# Shaping a minibinder to an acyl carrier protein

A serine at the start of a helix is the landmark of this site, the residue on which acyl carrier proteins typically bear their phosphopantetheine arm. The target is an acyl carrier protein from Thiohalocapsa, or possibly one domain of it, and the binder is a 93-residue miniprotein. All structures and outcomes here are model predictions, untested by experiment.

Target sequence: MDQEVCVLDSERVRDEVVAALRAVAPEVDVDALDPEVNFRDQLELDSVDYLNFVLGVERAFGVQVPALDFPRLSCLRGCLEYLGGS

Starting binder: SPSEEDLKGLQEILEAMDEIFNDAEFLYEFSEIFGPSEEEFKRGLYLLIWYMFKQKPIESEELYQIALDRLDENFDEVYEILQKELAEKAAAQ

Predicted structure:
């Protein structure tokens, strides 16, 4: 992966993940969000909300997330690491 | 009647389900997202199966029902694995 692309993807990755999260949790205060705590522990998300979040991430990044990787998208840091390649 | 490609897709889904059903760390992490109660966890696994089928071009309702039946047949055992892992994680505090 090109280093220039990785840097741009990191900033875009965060913006797109936050956008997908706000689509299911419009009242989220991203600055108060602990990036290492599961979304469910910090937000009022039910199971369908979380699934819609993952679908939104897939749409934004043009990817399919394998079922075994689902838990990697459980918190903000996990999403950034999974989608950003590190 | 299902095509050969649909049957291959189903087999891949069933294999992923078997791997998931026996992965205590996955089940624990999954329950933190979808909820650890019996109803929440089972609903989460139904949603995950739906998600796996969405990723494949399988059009047969019969094949989808096979995967749902596999979950139903195994759920009590899967939930026992989760309960054991929850207890082990709590004891490790």
């Amino acid at each position: 992966m090109d280093q220039e692309v990785c840097v741009l993807d990191s900033e875009r990755v965060r913006d797109e993940v936050v956008a997908a999260l706000r689509a299911v949790a419009p009242e989220v205060d991203v600055d108060a969000l602990d990036p290492e705590v599961n979304f469910r522990d910090q937000l009022e998300l039910d199971s369908v909300d979380y699934l819609n979040f993952v679908l939104g991430v897939e749409r934004a990044f043009g990817v399919q997330v394998p079922a075994l990787d689902f838990p990697r998208l459980s918190c903000l840091r996990g999403c950034l690491e999974y989608l950003g390649g590190s | 009647s299902p095509s050969e490609e649909d049957l291959k897709g189903l087999q891949e889904i069933l294999e992923a389900m078997d791997e998931i059903f026996n992965d205590a760390e996955f089940l624990y992490e999954f329950s933190e997202i979808f909820g650890p109660s019996e109803e929440e966890f089972k609903r989460g696994l139904y949603l995950l199966i739906w998600y796996m089928f969405k990723q494949k071009p399988i059009e047969s309702e019969e094949l989808y029902q096979i995967a749902l039946d596999r979950l139903d047949e195994n759920f009590d055992e899967v939930y026992e694995i989760l309960q054991k892992e929850l207890a082990e994680k709590a004891a490790a505090q």

The binder's first helix touches target Leu68. Its second runs past target Pro71 and Tyr50 toward Arg40 and that serine, Ser47, while its third lies against target Leu51, Glu58, Ala67 and Phe70. Each mutant is built on, and compared with, the best design so far, called the template.

## 1. Binder positions 26, 34 and 40

The first mutant changes Phe26 to Arg, Phe34 to Ser and Glu40 to Asp. Phe26 rests on target Leu68 and Pro71. Phe34 contacts target Ser47, Tyr50 and Phe70, and its backbone hydrogen-bonds to target Arg40, the salt-bridge partner of Glu40.

The combination is computed to be unfavorable, and the model cannot place the binder reliably. Losing both aromatic rings may remove too much nonpolar surface.

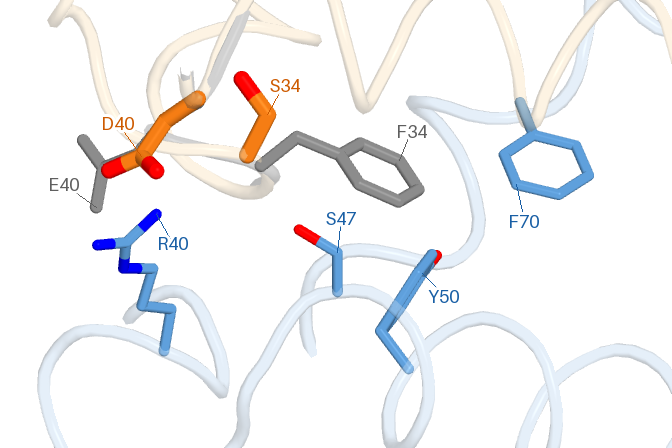
Phe34 to Ser and Glu40 to Asp, laid onto the template's pose near target Arg40, Ser47 and Tyr50, with old side chains gray, new ones orange and target residues blue. The close-ups each come from a single predicted structure, whose polar contacts are dashed; the description keeps to bonds found in a majority of the models.

## 2. Binder positions 48 and 55

Leu48 changes to Met and Gln55 to Pro. The leucine lies against target Ala67 and Phe70, while the glutamine touches target Gln64 and hydrogen-bonds to the backbone of target Val65.

The modelled interface deteriorates, leaving no dependable pose. Proline cannot donate that hydrogen bond and may distort the end of the helix, although methionine could also contribute.

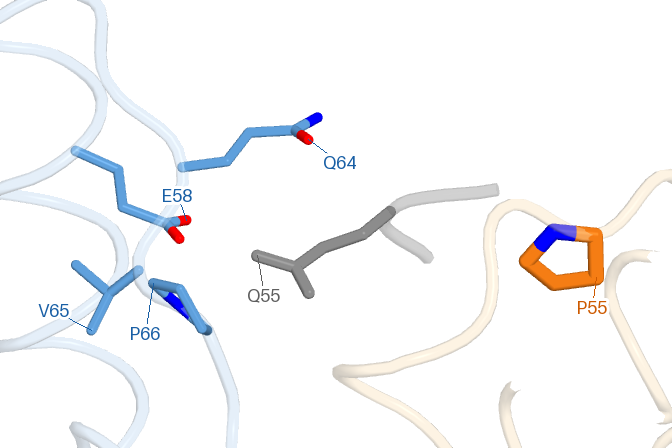
Gln55 to Pro, laid onto the template's pose beside target Gln64 and Val65.

## 3. Binder positions 33 and 40

Ile33, nestled among target Tyr50, Pro71 and Ser74, changes to Gln. Glu40, paired with target Arg40, changes to Ile.

This pair is computed to be unfavorable, and the binder's placement becomes uncertain. Both changes plausibly mismatch their surroundings, putting an amide against rings and a hydrocarbon beside a charge.

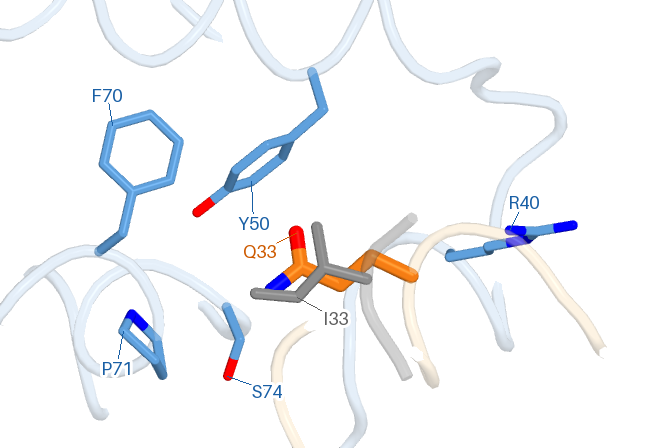
Ile33 to Gln, laid onto the template's pose near target Tyr50, Pro71 and Ser74.

## 4. Binder positions 19 and 48

This mutant changes Glu19 to Lys and Leu48 to Asn. Glu19 touches target Leu68, and Leu48 covers target Ala67 and Phe70.

Again the modelled interface deteriorates and no trustworthy pose emerges. Short, polar asparagine probably covers this nonpolar patch poorly, but its effect cannot be separated from the lysine's.

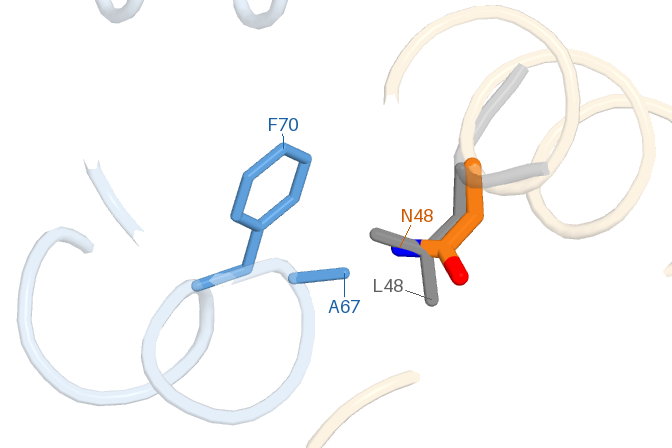
Leu48 to Asn beside target Ala67 and Phe70.

## 5. Binder positions 32 and 34

Glu32 changes to Leu and Phe34 to Glu. Glu32 hydrogen-bonds to target Asn38, while Phe34 meets target Arg40, Ser47, Tyr50 and Phe70.

The modelled interface improves, and this mutant becomes the template. Leu32 only grazes target Asn38 and Arg40. Glu34 touches and hydrogen-bonds to target Ser47, and binder Gln55 gains a hydrogen bond to target Glu58. These bonds may offset the lost ring, but neither change is tested alone.

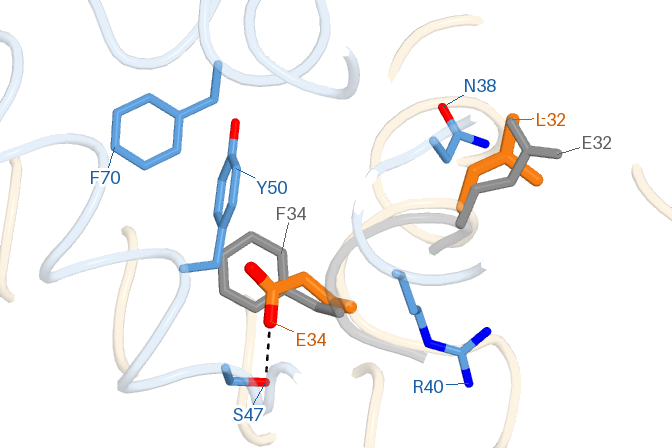
Phe34 to Glu and Glu32 to Leu near target Asn38, Arg40 and Ser47.

## 6. Binder positions 19, 26 and 34

The changes are Glu19 to Tyr, Phe26 to Gln and Glu34 back to Phe. Glu19 and Phe26 both touch target Leu68, Phe26 also reaches target Pro71, and Glu34 hydrogen-bonds to target Ser47.

The set is computed to be strongly favorable and is carried forward. Tyr19 lies on target Leu68, which Gln26 merely brushes. Phe34 rests on target Ser47 and bonds to it through the backbone. Binder Phe30, Leu32 and Ile33 gain contacts with target Pro71, Asn38 and Phe70, respectively, although binder Gln55 loses its bond to target Glu58. Better seating of the second helix is a likely explanation.

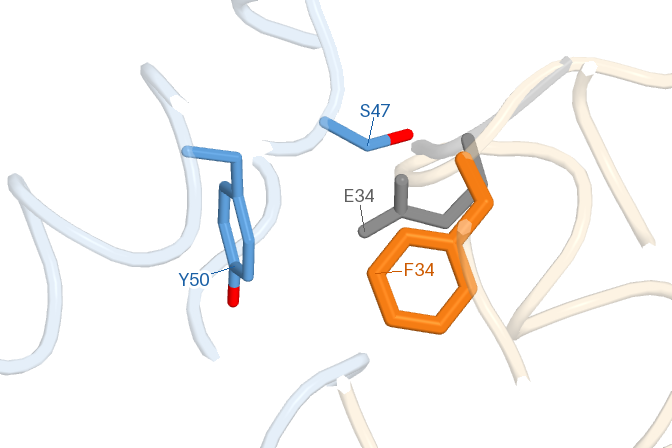
Glu34 to Phe beside target Ser47 and Tyr50.

## 7. Binder positions 51 and 54

Tyr51 changes to Ile and Lys54 to Arg. The tyrosine lies against target Leu51, Leu55, Glu58 and Phe70, hydrogen-bonding to Glu58 and the backbone of target Val65. Lys54 has no lasting contact in this template.

The modelled interface deteriorates sharply. Ile51 touches target Leu51, Ala67 and Phe70 but makes neither hydrogen bond, and binder Tyr19 slips off target Leu68. Arg54 forms a salt bridge with target Glu58, which apparently cannot make up for the tyrosine.

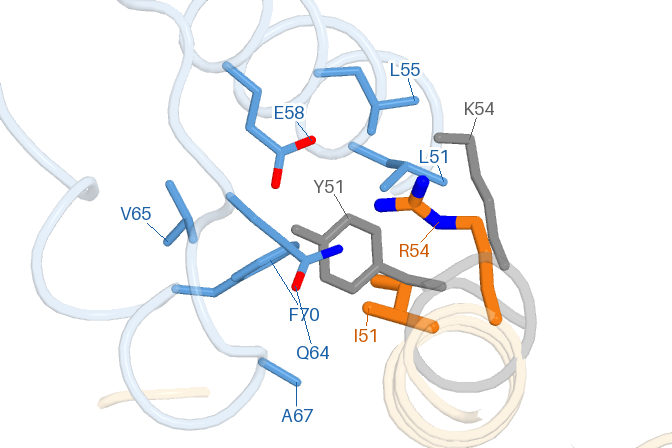
Tyr51 to Ile and Lys54 to Arg near target Leu51, Glu58, Val65 and Phe70.

## 8. Binder positions 37 and 40

Ser37, a loop residue with no stable target contact, changes to Glu. Glu40, the partner of target Arg40, changes to Asp.

The computed effect is essentially neutral, so the template stays. Glu37 remains free, Asp40 keeps the salt bridge, and the backbones of binder Ile33 and Phe34 gain hydrogen bonds to target Arg40. Either acid length seems workable here.

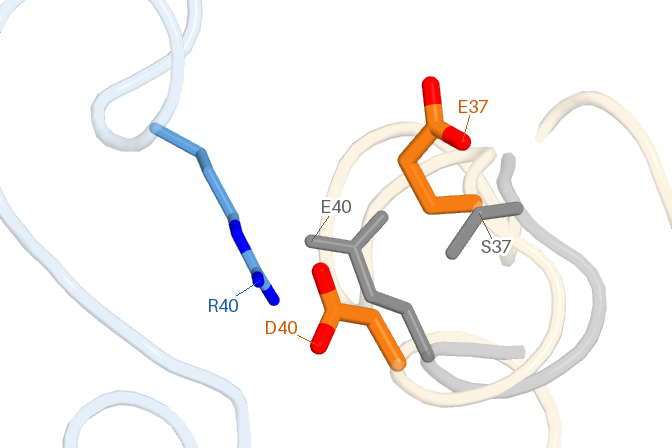
Glu40 to Asp and Ser37 to Glu, with target Arg40.

## 9. Binder positions 34, 51 and 52

This mutant changes Phe34 to Tyr, Tyr51 to Trp and Met52 to Trp. Phe34 sits on target Ser47, Tyr51 bonds to target Glu58 and Val65, and Met52 touches target Ala67.

Together they are computed to be highly unfavorable, with no reliable docking position. Every replacement is larger, so crowding is plausible, and tryptophan also lacks the tyrosine's hydroxyl.

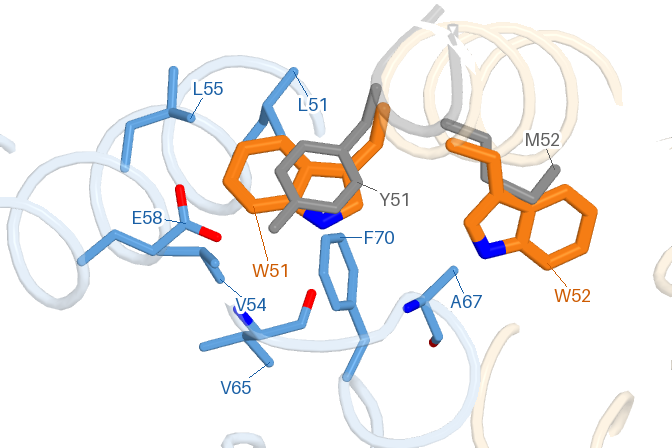
Tyr51 to Trp and Met52 to Trp, laid onto the template's pose near target Leu51, Glu58 and Ala67.

## 10. Binder positions 19, 32 and 54

Tyr19 changes to Lys, Leu32 to Lys and Lys54 to Asn. Tyr19 covers target Leu68, Leu32 touches target Asn38, and Lys54 has no regular partner.

The binder adopts a different pose, and the modelled interface deteriorates greatly. Neither new lysine holds a contact, while Asn54 hydrogen-bonds to target Asn38 and, through the backbone, to target Arg40. The lost packing may have helped orient the binder.

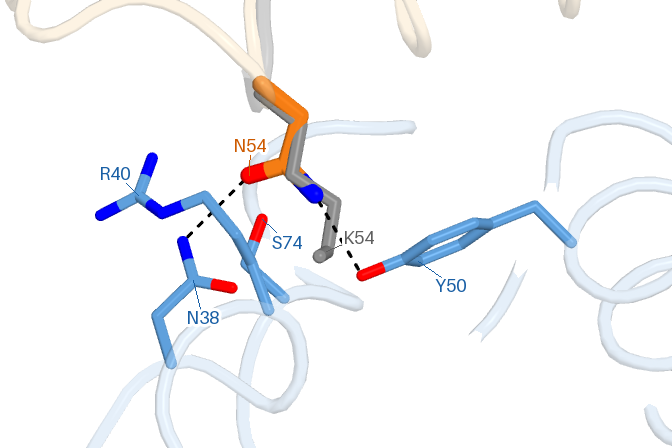
Lys54 to Asn near target Asn38 and Arg40, with the old binder laid onto the new pose.

## 11. Binder positions 32 and 51

Leu32, beside target Asn38, changes to Phe. Tyr51, which links target Leu51 and Phe70 with Glu58 and Val65, changes to Gln.

The result is computed to be very unfavorable. Phe32 keeps the leucine's contact, but Gln51 touches only target Leu51 and Phe70, and binder Leu47 loses target Leu51. Glutamine can form hydrogen bonds, yet probably lacks the reach for these ones.

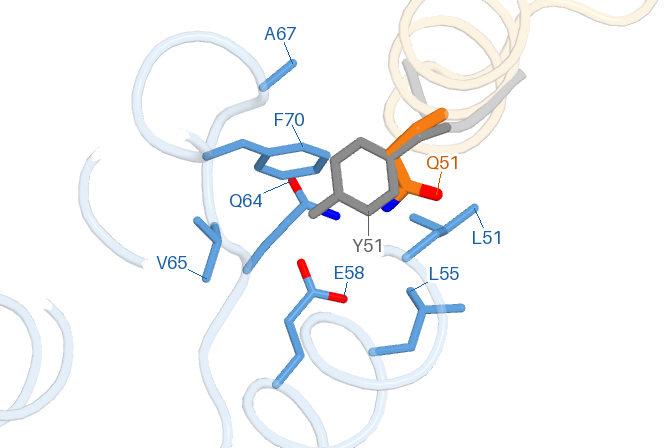
Tyr51 to Gln among target Leu51, Glu58, Val65 and Phe70.

## 12. Binder positions 29, 40 and 47

The changes are Glu29 to Tyr, Glu40 to Met and Leu47 to Glu. Glu29 touches target Pro71, Glu40 pairs with target Arg40, and Leu47 rests on target Ser47, Val48 and Leu51.

Here the modelled interface deteriorates. Tyr29 stays on target Pro71, but Met40 touches target Arg40 without a salt bridge, Glu47 loses target Leu51, and binder Phe34 loses its backbone bond to target Ser47. Removing a paired charge and placing another on nonpolar surface probably both hurt.

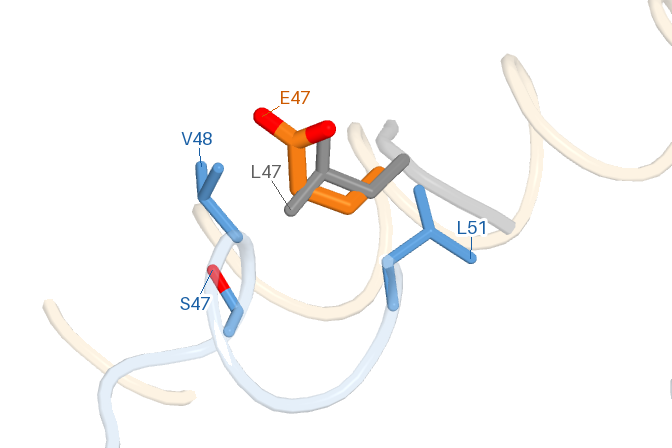
Leu47 to Glu against target Ser47, Val48 and Leu51.

## 13. Binder positions 30 and 34

Phe30, which lies on target Pro71, changes to Tyr. Phe34, on target Ser47, changes to Gln.

This mutant is computed to be unfavorable. Tyr30 keeps its contact and adds a hydrogen bond to the backbone of target Ala67. Gln34 retains the backbone bond to target Ser47 but no longer packs there. That loss may matter, although the earlier success with Glu34 shows that a ring is not obligatory.

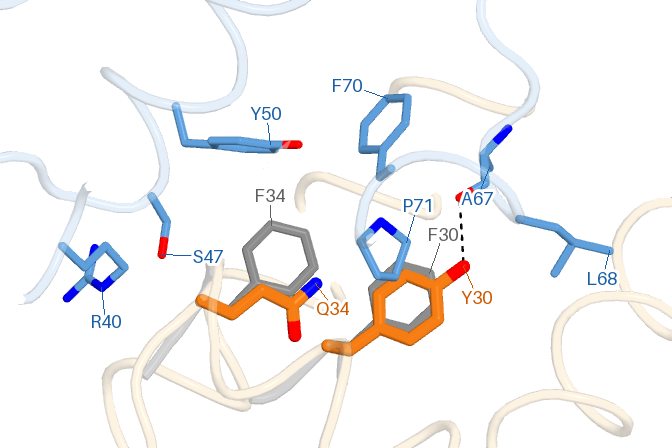
Phe30 to Tyr and Phe34 to Gln near target Ser47, Ala67 and Pro71.

## 14. Binder positions 40 and 51

Glu40 changes to Asp and Tyr51 to Asn. The glutamate pairs with target Arg40, and the tyrosine bonds to target Glu58 and Val65.

The modelled interface deteriorates markedly. Asn51 reaches only target Leu51 and Phe70, and Asp40 makes just glancing contact with target Arg40 and Ser47. Since Asp40 is tolerated in mutant 8, losing the tyrosine is the likelier cause.

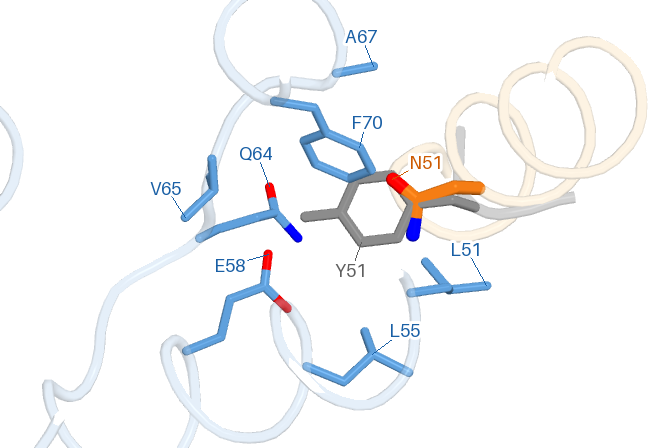
Tyr51 to Asn near target Leu51, Glu58, Val65 and Phe70.

## 15. Binder positions 34 and 47

This mutant changes Phe34 to Ile and Leu47 to Arg. Both old residues touch target Ser47, and the leucine also covers target Val48 and Leu51.

The pair is computed to be strongly unfavorable. Ile34 touches target Ser47 without the backbone bond, and Arg47 keeps only target Val48. Read alongside Glu47, this suggests that neither charge suits the leucine's patch.

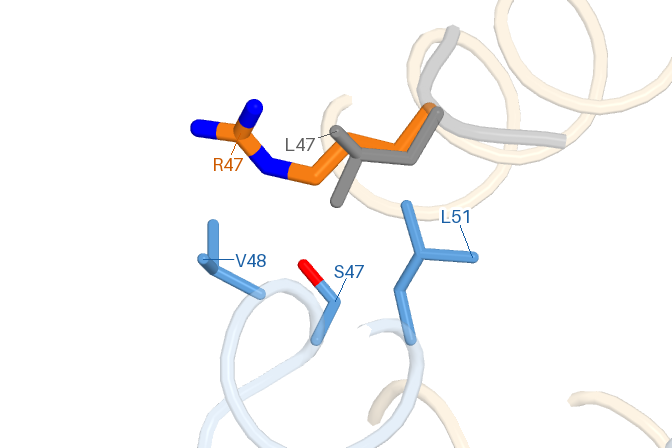
Leu47 to Arg beside target Ser47, Val48 and Leu51.

## 16. Binder positions 26, 33 and 51

Gln26 changes to Asp, Ile33 to Val and Tyr51 to Phe. Gln26 skims target Leu68, Ile33 contacts target Tyr50, Phe70 and Ser74, and Tyr51 hydrogen-bonds to target Glu58 and Val65.

A large deterioration of the modelled interface follows. Asp26 has no steady partner, and Val33 loses target Phe70, which binder Phe34 now touches. Phe51 keeps the ring contacts and adds target Val54 and Val65, but forms no hydrogen bonds. This points to the hydroxyl's importance, though the other changes may share responsibility.

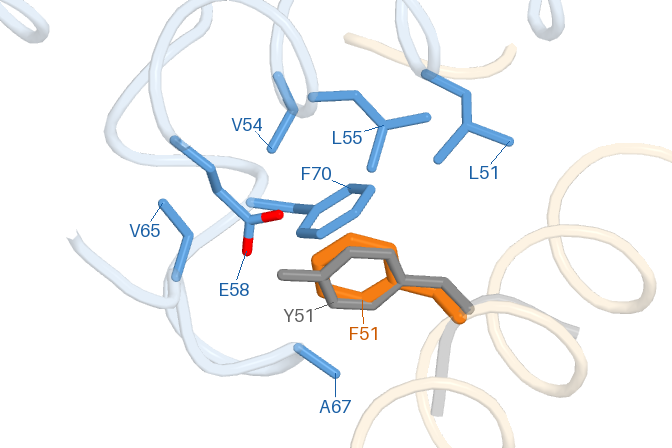
Tyr51 to Phe among target Leu51, Val54, Glu58 and Val65.

## 17. Binder positions 29 and 38

Glu29 changes to Arg, as does Glu38. The former touches target Pro71, and the latter has no persistent contact.

The modelled interface improves, and both arginines enter the template. Arg29 stays on target Pro71 and Arg38 remains free. Binder Ile33 gains target Pro71, and the backbone of binder Phe34 bonds to target Arg40. Both contacts also appear in the neutral mutant 8, so they hardly explain the gain. Reduced repulsion from this acidic target is one possibility.

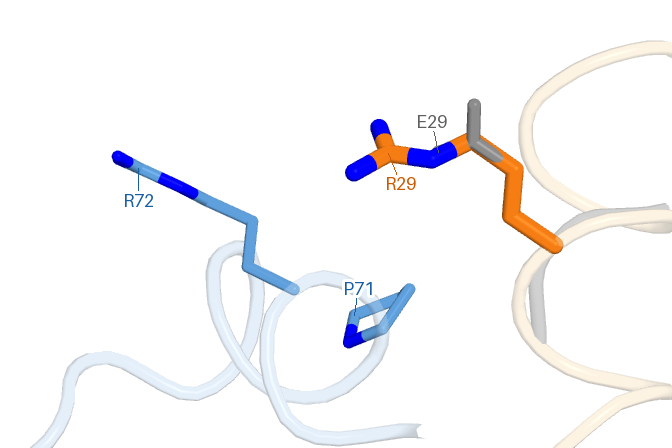
Glu29 to Arg near target Pro71 and Arg72.

## 18. Binder positions 46 and 58

Tyr46 changes to Ser, and the loop residue Ile58 changes to Val. Neither has a sustained contact with the target.

The modelled interface is effectively unchanged, and the template is retained. The replacements also stay clear of the target, which probably explains the tolerance.

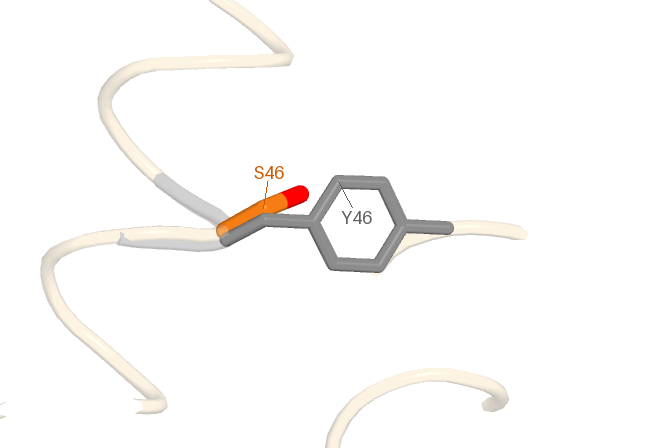
Tyr46 to Ser, with no target residue close enough to be drawn.

## What the target asks of a binder

The best design is mutant 17: SPSEEDLKGLQEILEAMDYIFNDAEQLYRFSLIFGPSREEFKRGLYLLIWYMFKQKPIESEELYQIALDRLDENFDEVYEILQKELAEKAAAQ

It differs from the start by Glu19 to Tyr, Phe26 to Gln, Glu29 to Arg, Glu32 to Leu and Glu38 to Arg. Its modelled interface is greatly improved and confidently predicted.

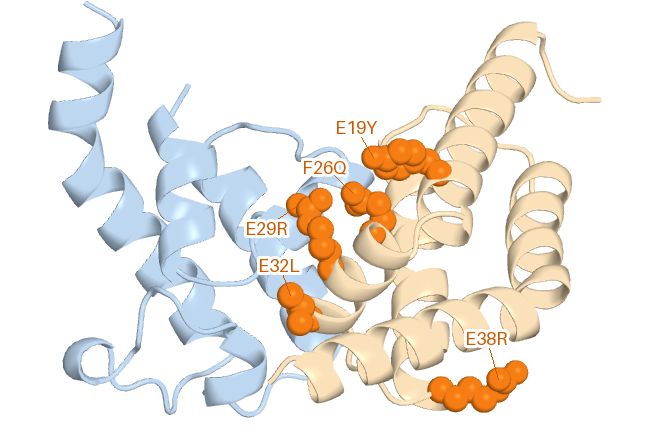
The final complex, with the target pale blue, the binder pale orange and side chains that differ from the start as orange spheres.

The predictions most consistently favor tyrosine at binder position 51, with its ring against target Leu51, Leu55 and Phe70 and hydrogen bonds to target Glu58 and the Val65 backbone. Every mutant replacing it fares far worse, though each carries other changes.

Around it, they favor nonpolar side chains: binder Leu47 and Trp50 on target Leu51, binder Leu48 and Met52 on target Ala67, binder Tyr19 and Ile20 on target Leu68, and binder Phe30 and Ile33 on target Pro71. Near target Arg40 and Ser47, they favor an acid at binder position 40 and Phe34 with its backbone hydrogen bonds. Leu32 and the arginines at 29 and 38 belong to favorable combinations, without individual proof.

The predictions argue against charge at binder position 47, amides at 33 and 48, lysine at 19, proline at 55 and enlarging 34, 51 and 52 together. New polar contacts elsewhere do not appear to repay the loss of the tyrosine or its nonpolar surroundings.